Nanobody mutations against a U2A'/phosphoprotein 32 family A C-terminal domain-containing protein

The target was a U2A'/phosphoprotein 32 family A C-terminal domain-containing protein from Opisthokonta.

Target sequence, possibly a single domain: MLESLEGIEENPKLRVLDISNNKVSSLKGLGGLKELEEVWASYNLIADFGDVEKELKDKENLNTVYFEGNPLQLRGPALYRNKVRLALPQVKQIDATFVRV

Starting nanobody, numbered sequentially along the chain: QVQLVESGGGLVQAGGSLRLSCAASGYTFDDYNMGWFRQAPGKEREGVAAMDIIRGEILYADSVKGRFTISRDKGKNTVYLQMDSLKPEDTATYYCAASSARRAMMTVDQWGQGTQVTVSS

All structures and effects reported here were computed predictions, not measurements.

The first candidate carried I58T in CDR2, where the isoleucine only grazed target A96. Set against the starting design, it was predicted to be a much stronger binder, and it became the reference, the design to which further mutations were added. T58 still only grazed A96, while binder R55 gained a salt bridge to target D18 and stopped packing on target Y66. The smaller, polar side chain may have helped indirectly, by letting the loop settle differently.

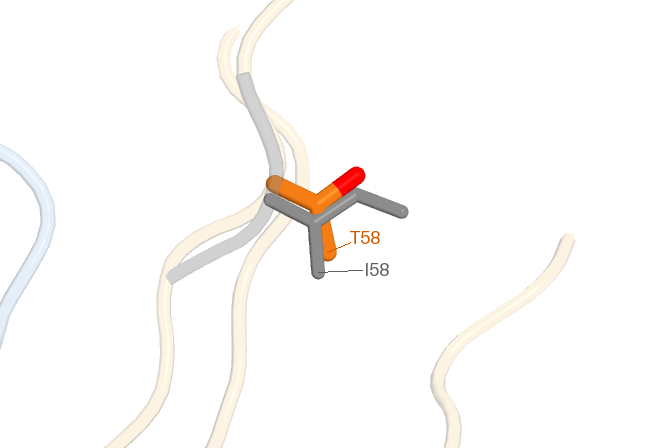
I58T, with the old side chain gray and the new one orange; target residues, blue in these close-ups, are too distant to appear here. Dashes in these pictures mark polar contacts in a single prediction; the discussion ignores those that don't recur across predictions.

The next candidate combined I54R in CDR2 with M105F in CDR3. I54 had no consistent target contact, and M105 packed against target F98. The pair produced much weaker predicted binding and was dropped. No reliable complex was obtained, and this candidate alone could not show which mutation was responsible.

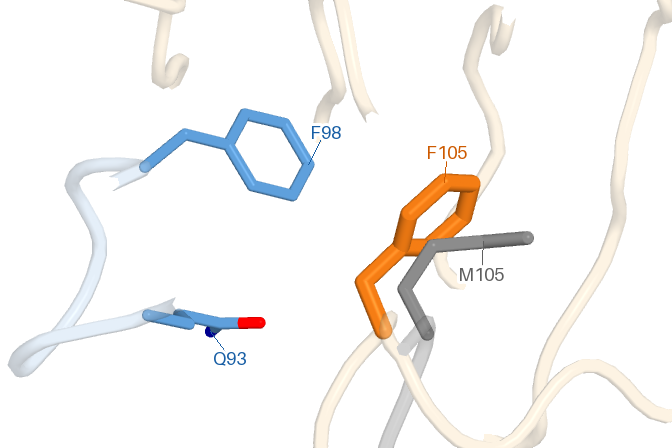
M105F with target Q93 and F98.

E57Q changed a CDR2 glutamate that hydrogen-bonded to target Y66 and lay near the like charge of target E68. The binder bearing it was predicted to engage the target less tightly than the reference, which stayed in place. Q57 kept the hydrogen bond and removed the apparent repulsion, so the contacts did not explain the loss.

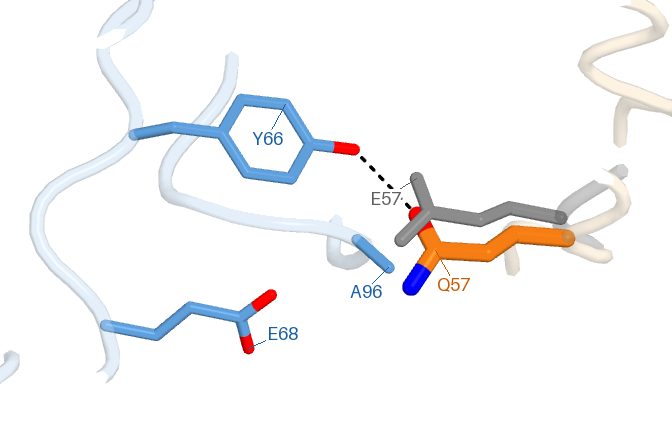
E57Q with target Y66, E68 and A96.

M105F was then paired with M106I. In the reference these adjacent CDR3 methionines both lay against target F98, and M106 also reached target N63 and K92. This candidate probably bound less strongly, according to the prediction, and was not kept. Both new side chains retained those partners, but binder L59 lost its packing on target Q93. A branched isoleucine may have fitted less well than a flexible methionine, though the two mutations were not separated here.

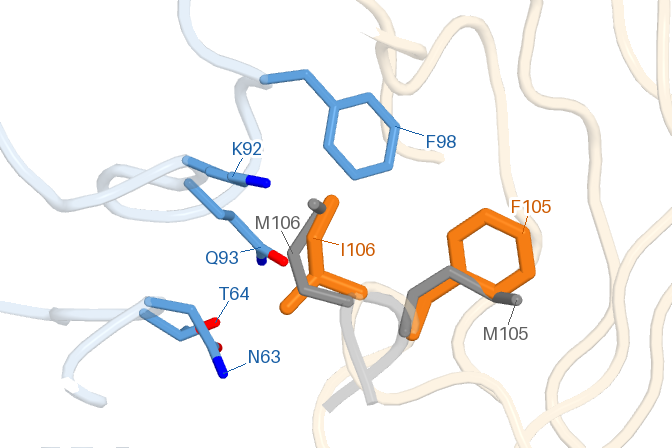
M106I and M105F with target N63, T64, K92, Q93 and F98.

Another candidate carried I54R alone, at the CDR2 position that made no lasting contact with the target. It was modelled as engaging the target far less strongly than the reference and was discarded. With no credible binding pose, I54R was by itself enough to account for the earlier loss in combination with M105F. The isoleucine may have supported the loop's shape in a way that a long, charged arginine could not.

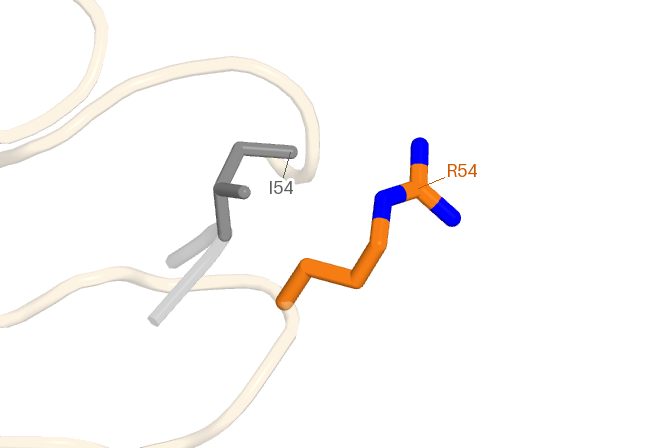
I54R placed on the reference pose, with no target residue near enough to draw.

A104H replaced a CDR3 alanine that packed against target E38 and T64 and hydrogen-bonded to E38 through its backbone. Predicted recognition of the target was much poorer, and the alanine stayed. The complex could not be modelled with confidence. With the backbone held so close to the target's strands, there was probably no room for an imidazole ring.

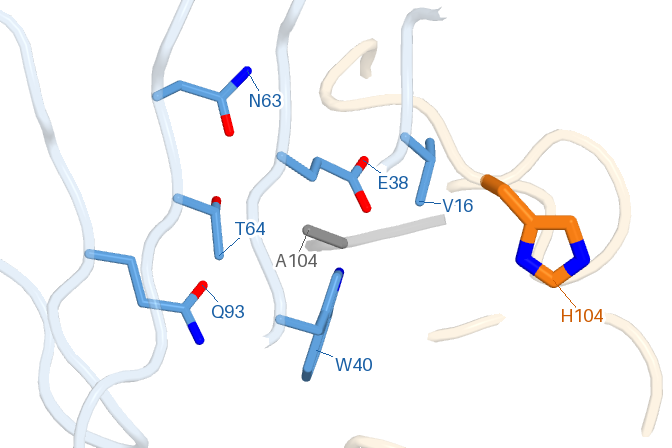
A104H placed on the reference pose, with target V16, E38, W40, N63, T64 and Q93.

T58L returned to the CDR2 threonine that just brushed target A96. Set against the reference, this candidate was a much weaker predicted binder and was rejected. It gave no dependable pose. Threonine had now outperformed both isoleucine and leucine, which suggested a preference for a small polar residue. Leucine also lacks the beta branch of the other two, which may have mattered to the local backbone.

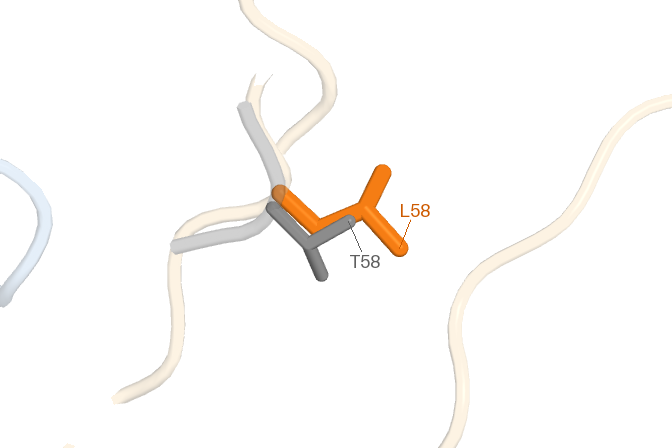
T58L, with no target residue near enough to draw.

M106F altered the CDR3 methionine lying against target N63, K92 and F98. It produced a large drop in predicted binding and was not carried forward. No convincing complex emerged. Methionine can bend to fit between its neighbors, whereas a rigid phenyl ring was probably too wide for this space.

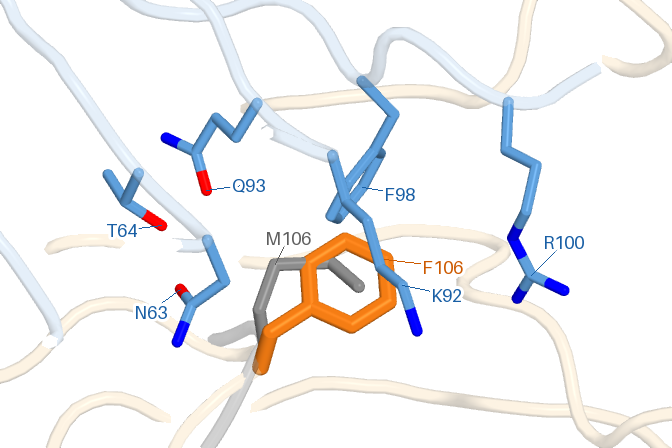
M106F with target N63, T64, K92, Q93, F98 and R100.

L59E changed the CDR2 leucine that rested on target Q93, A96 and F98. The binder bearing it was expected to engage the target far less tightly, so the reference stood. Its placement on the target was uncertain. The likely cost was that of putting a carboxylate, which favors water or a charged partner, against a largely nonpolar patch.

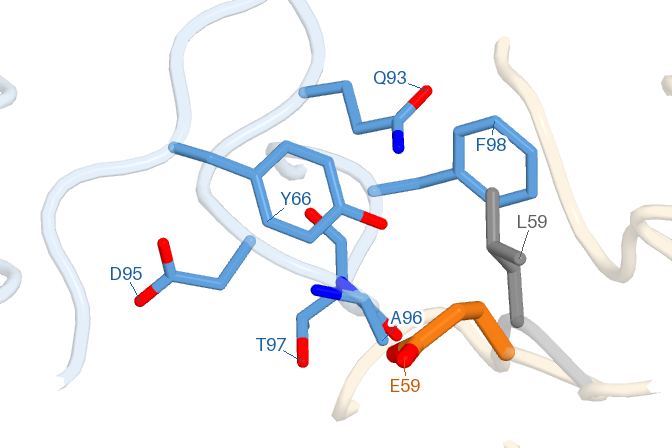
L59E placed on the reference pose, with target Y66, Q93, D95, A96, T97 and F98.

L59Y put an aromatic residue in place of the same leucine, next to target Q93, A96 and F98. The prediction indicated that this candidate probably bound much less strongly, and it was set aside. It too lacked a reliable pose. Taken with L59E, this suggested that the site needed both the nonpolar character and the moderate size of leucine.

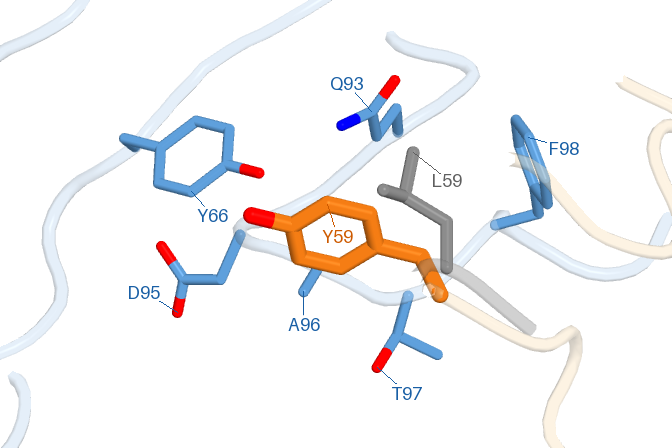
L59Y placed on the reference pose, with target Y66, Q93, D95, A96, T97 and F98.

R103K and M105Y came together in CDR3. R103 formed salt bridges with target E37 and E38 and packed on target V16, close to the like charge of target R15, while M105 touched target F98. The candidate was computed to engage the target far less strongly than the reference and was dropped. There was no trustworthy complex to inspect. Lysine may have been unable to span the glutamates as arginine did, or the tyrosine hydroxyl may have been poorly accommodated; neither mutation was tested alone.

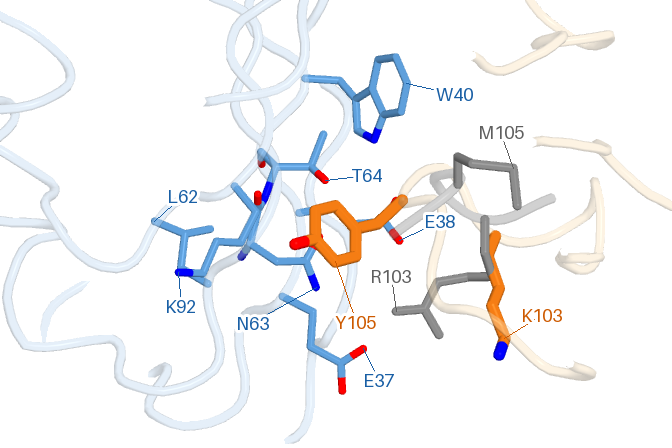
R103K and M105Y placed on the reference pose, with target E37, E38, W40, L62, N63, T64 and K92.

The next candidate joined E57Q to T107N. Binder E57 hydrogen-bonded to target Y66 near target E68, and T107 in CDR3 hydrogen-bonded to target E38. Predicted recognition of the target was better, and this became the reference with both mutations. Q57 kept its bond to Y66, while N107 bonded to target N63 as well as E38. Because E57Q alone had been unfavorable in the same background, the gain pointed to T107N, whose amide can donate and accept hydrogen bonds and plausibly linked the two target residues.

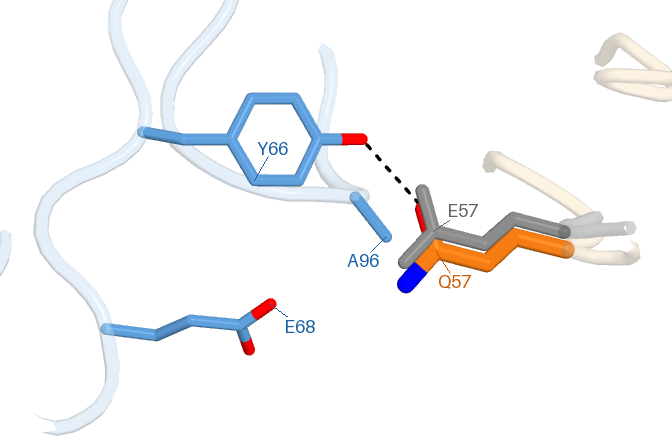
E57Q with target Y66, E68 and A96.

I53V shortened a CDR2 isoleucine that had no regular contact with the target. Set against the new reference, it was predicted to be a roughly equivalent binder and was not adopted. V53 also stayed clear of the target. Valine preserved the branched, nonpolar character, which was probably enough to leave the loop undisturbed.

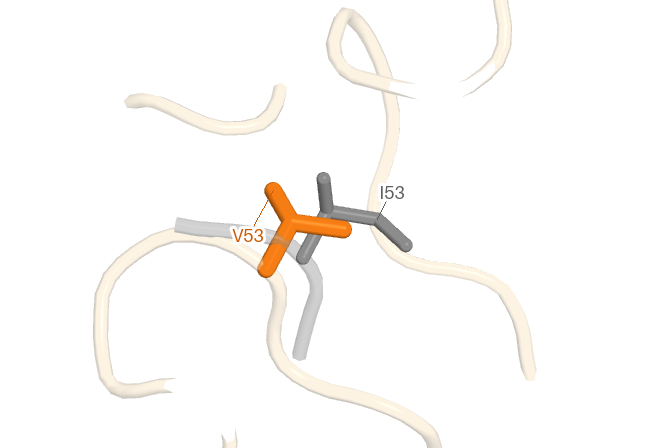
I53V, with no target residue near enough to draw.

A50V in CDR2 was combined with N107F in CDR3. A50 packed against target F98, and N107 hydrogen-bonded to target E38 and N63. Together they produced far weaker predicted binding, and neither was kept. No well-defined pose was found. A phenylalanine side chain cannot make the asparagine's hydrogen bonds, and valine may have crowded F98, so either could have caused the loss.

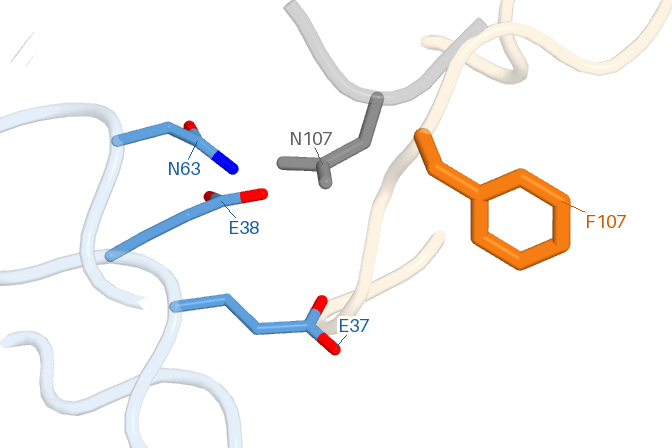
N107F placed on the reference pose, with target E37, E38 and N63.

R55V and M106L also spanned the two loops. R55 formed a salt bridge with target D18 and lay against target W40, while M106 packed on target N63, K92 and F98. The binder bearing both was predicted to engage the target much less tightly, leaving the reference unchanged. Its binding mode was unresolved. Valine lacks arginine's charge and reach, and leucine is branched where methionine is slender, but their effects could not be told apart.

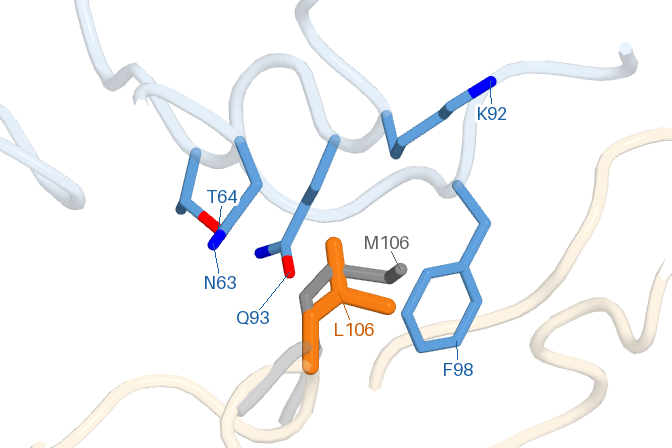
M106L with target N63, T64, K92, Q93 and F98.

R55E and R103M replaced two binder arginines: R55, beside target D18 and W40, and R103, beside target V16, E37 and E38. By the prediction, this candidate probably bound far less strongly, and it was discarded. No reliable pose remained. One mutation reversed a charge and the other removed one, which plausibly spoiled the match with the target's acidic residues, although the share of each was unknown.

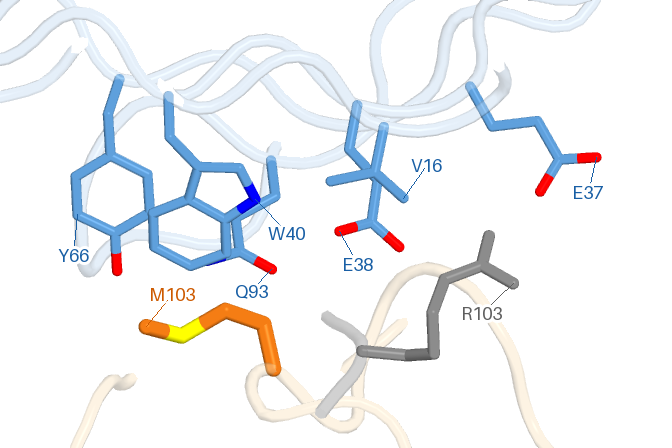
R103M placed on the reference pose, with target V16, E37, E38, W40, Y66 and Q93.

M105F was then made alone, replacing the CDR3 methionine that lay against target F98. The candidate was predicted to engage the target more strongly than the reference and took its place. F105 still packed on F98, while binder L59 lost contact with target Q93. Packing between the two aromatic rings probably accounted for the gain. The same Q93 contact had been lost in the pairing with M106I, so isoleucine now looked the likelier liability there, although the background had changed in between.

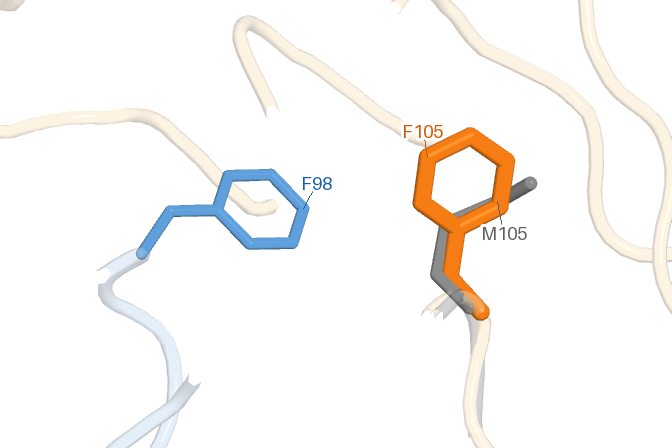
M105F with target F98.

That candidate was the best design overall. It carried E57Q, I58T, M105F and T107N, had a confidently modelled interface, and was predicted to bind much more strongly than the starting nanobody.

Final sequence: QVQLVESGGGLVQAGGSLRLSCAASGYTFDDYNMGWFRQAPGKEREGVAAMDIIRGQTLYADSVKGRFTISRDKGKNTVYLQMDSLKPEDTATYYCAASSARRAFMNVDQWGQGTQVTVSS

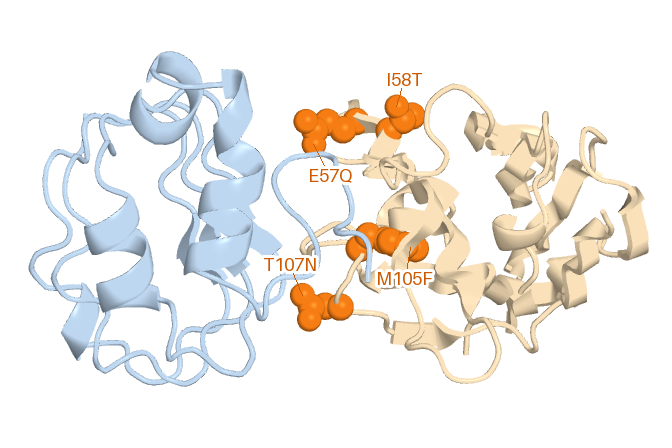
The final complex, with the target pale blue, the binder pale orange and the side chains that differ from the start shown as orange spheres.

The predictions favored a close-fitting nonpolar surface around target F98, made of binder A50, L59, F105 and M106. Phenylalanine suited position 105, whereas no candidate that replaced L59 or M106 held up. At target E37 and E38 they favored polar partners: R103 for salt bridges, a small A104 with its backbone bonded to E38, and N107 linking E38 to target N63.

In CDR2, the preferred design had a small polar T58, a nonpolar I54, Q57 bonded to target Y66, and R55 on target W40. Glutamine was not itself shown to help, and the salt bridge from R55 to target D18 was absent from the final model. Framework contacts, never varied, completed the interface: binder E44 and D62 paired with target K92 and R81, and binder E46, Y60 and K65 met target V101, F98 and T97, respectively.

The predictions argued against bulky rings at binder positions 59, 104 and 106, glutamate at 59, arginine at 54 and leucine at 58. Replacing R55, R103 or N107 also looked unfavorable, though only in paired mutations. Some of the largest predicted effects came from positions 54 and 58, which hardly touched the target, so the residues likely to shape CDR2 deserved as much care as those making the contacts.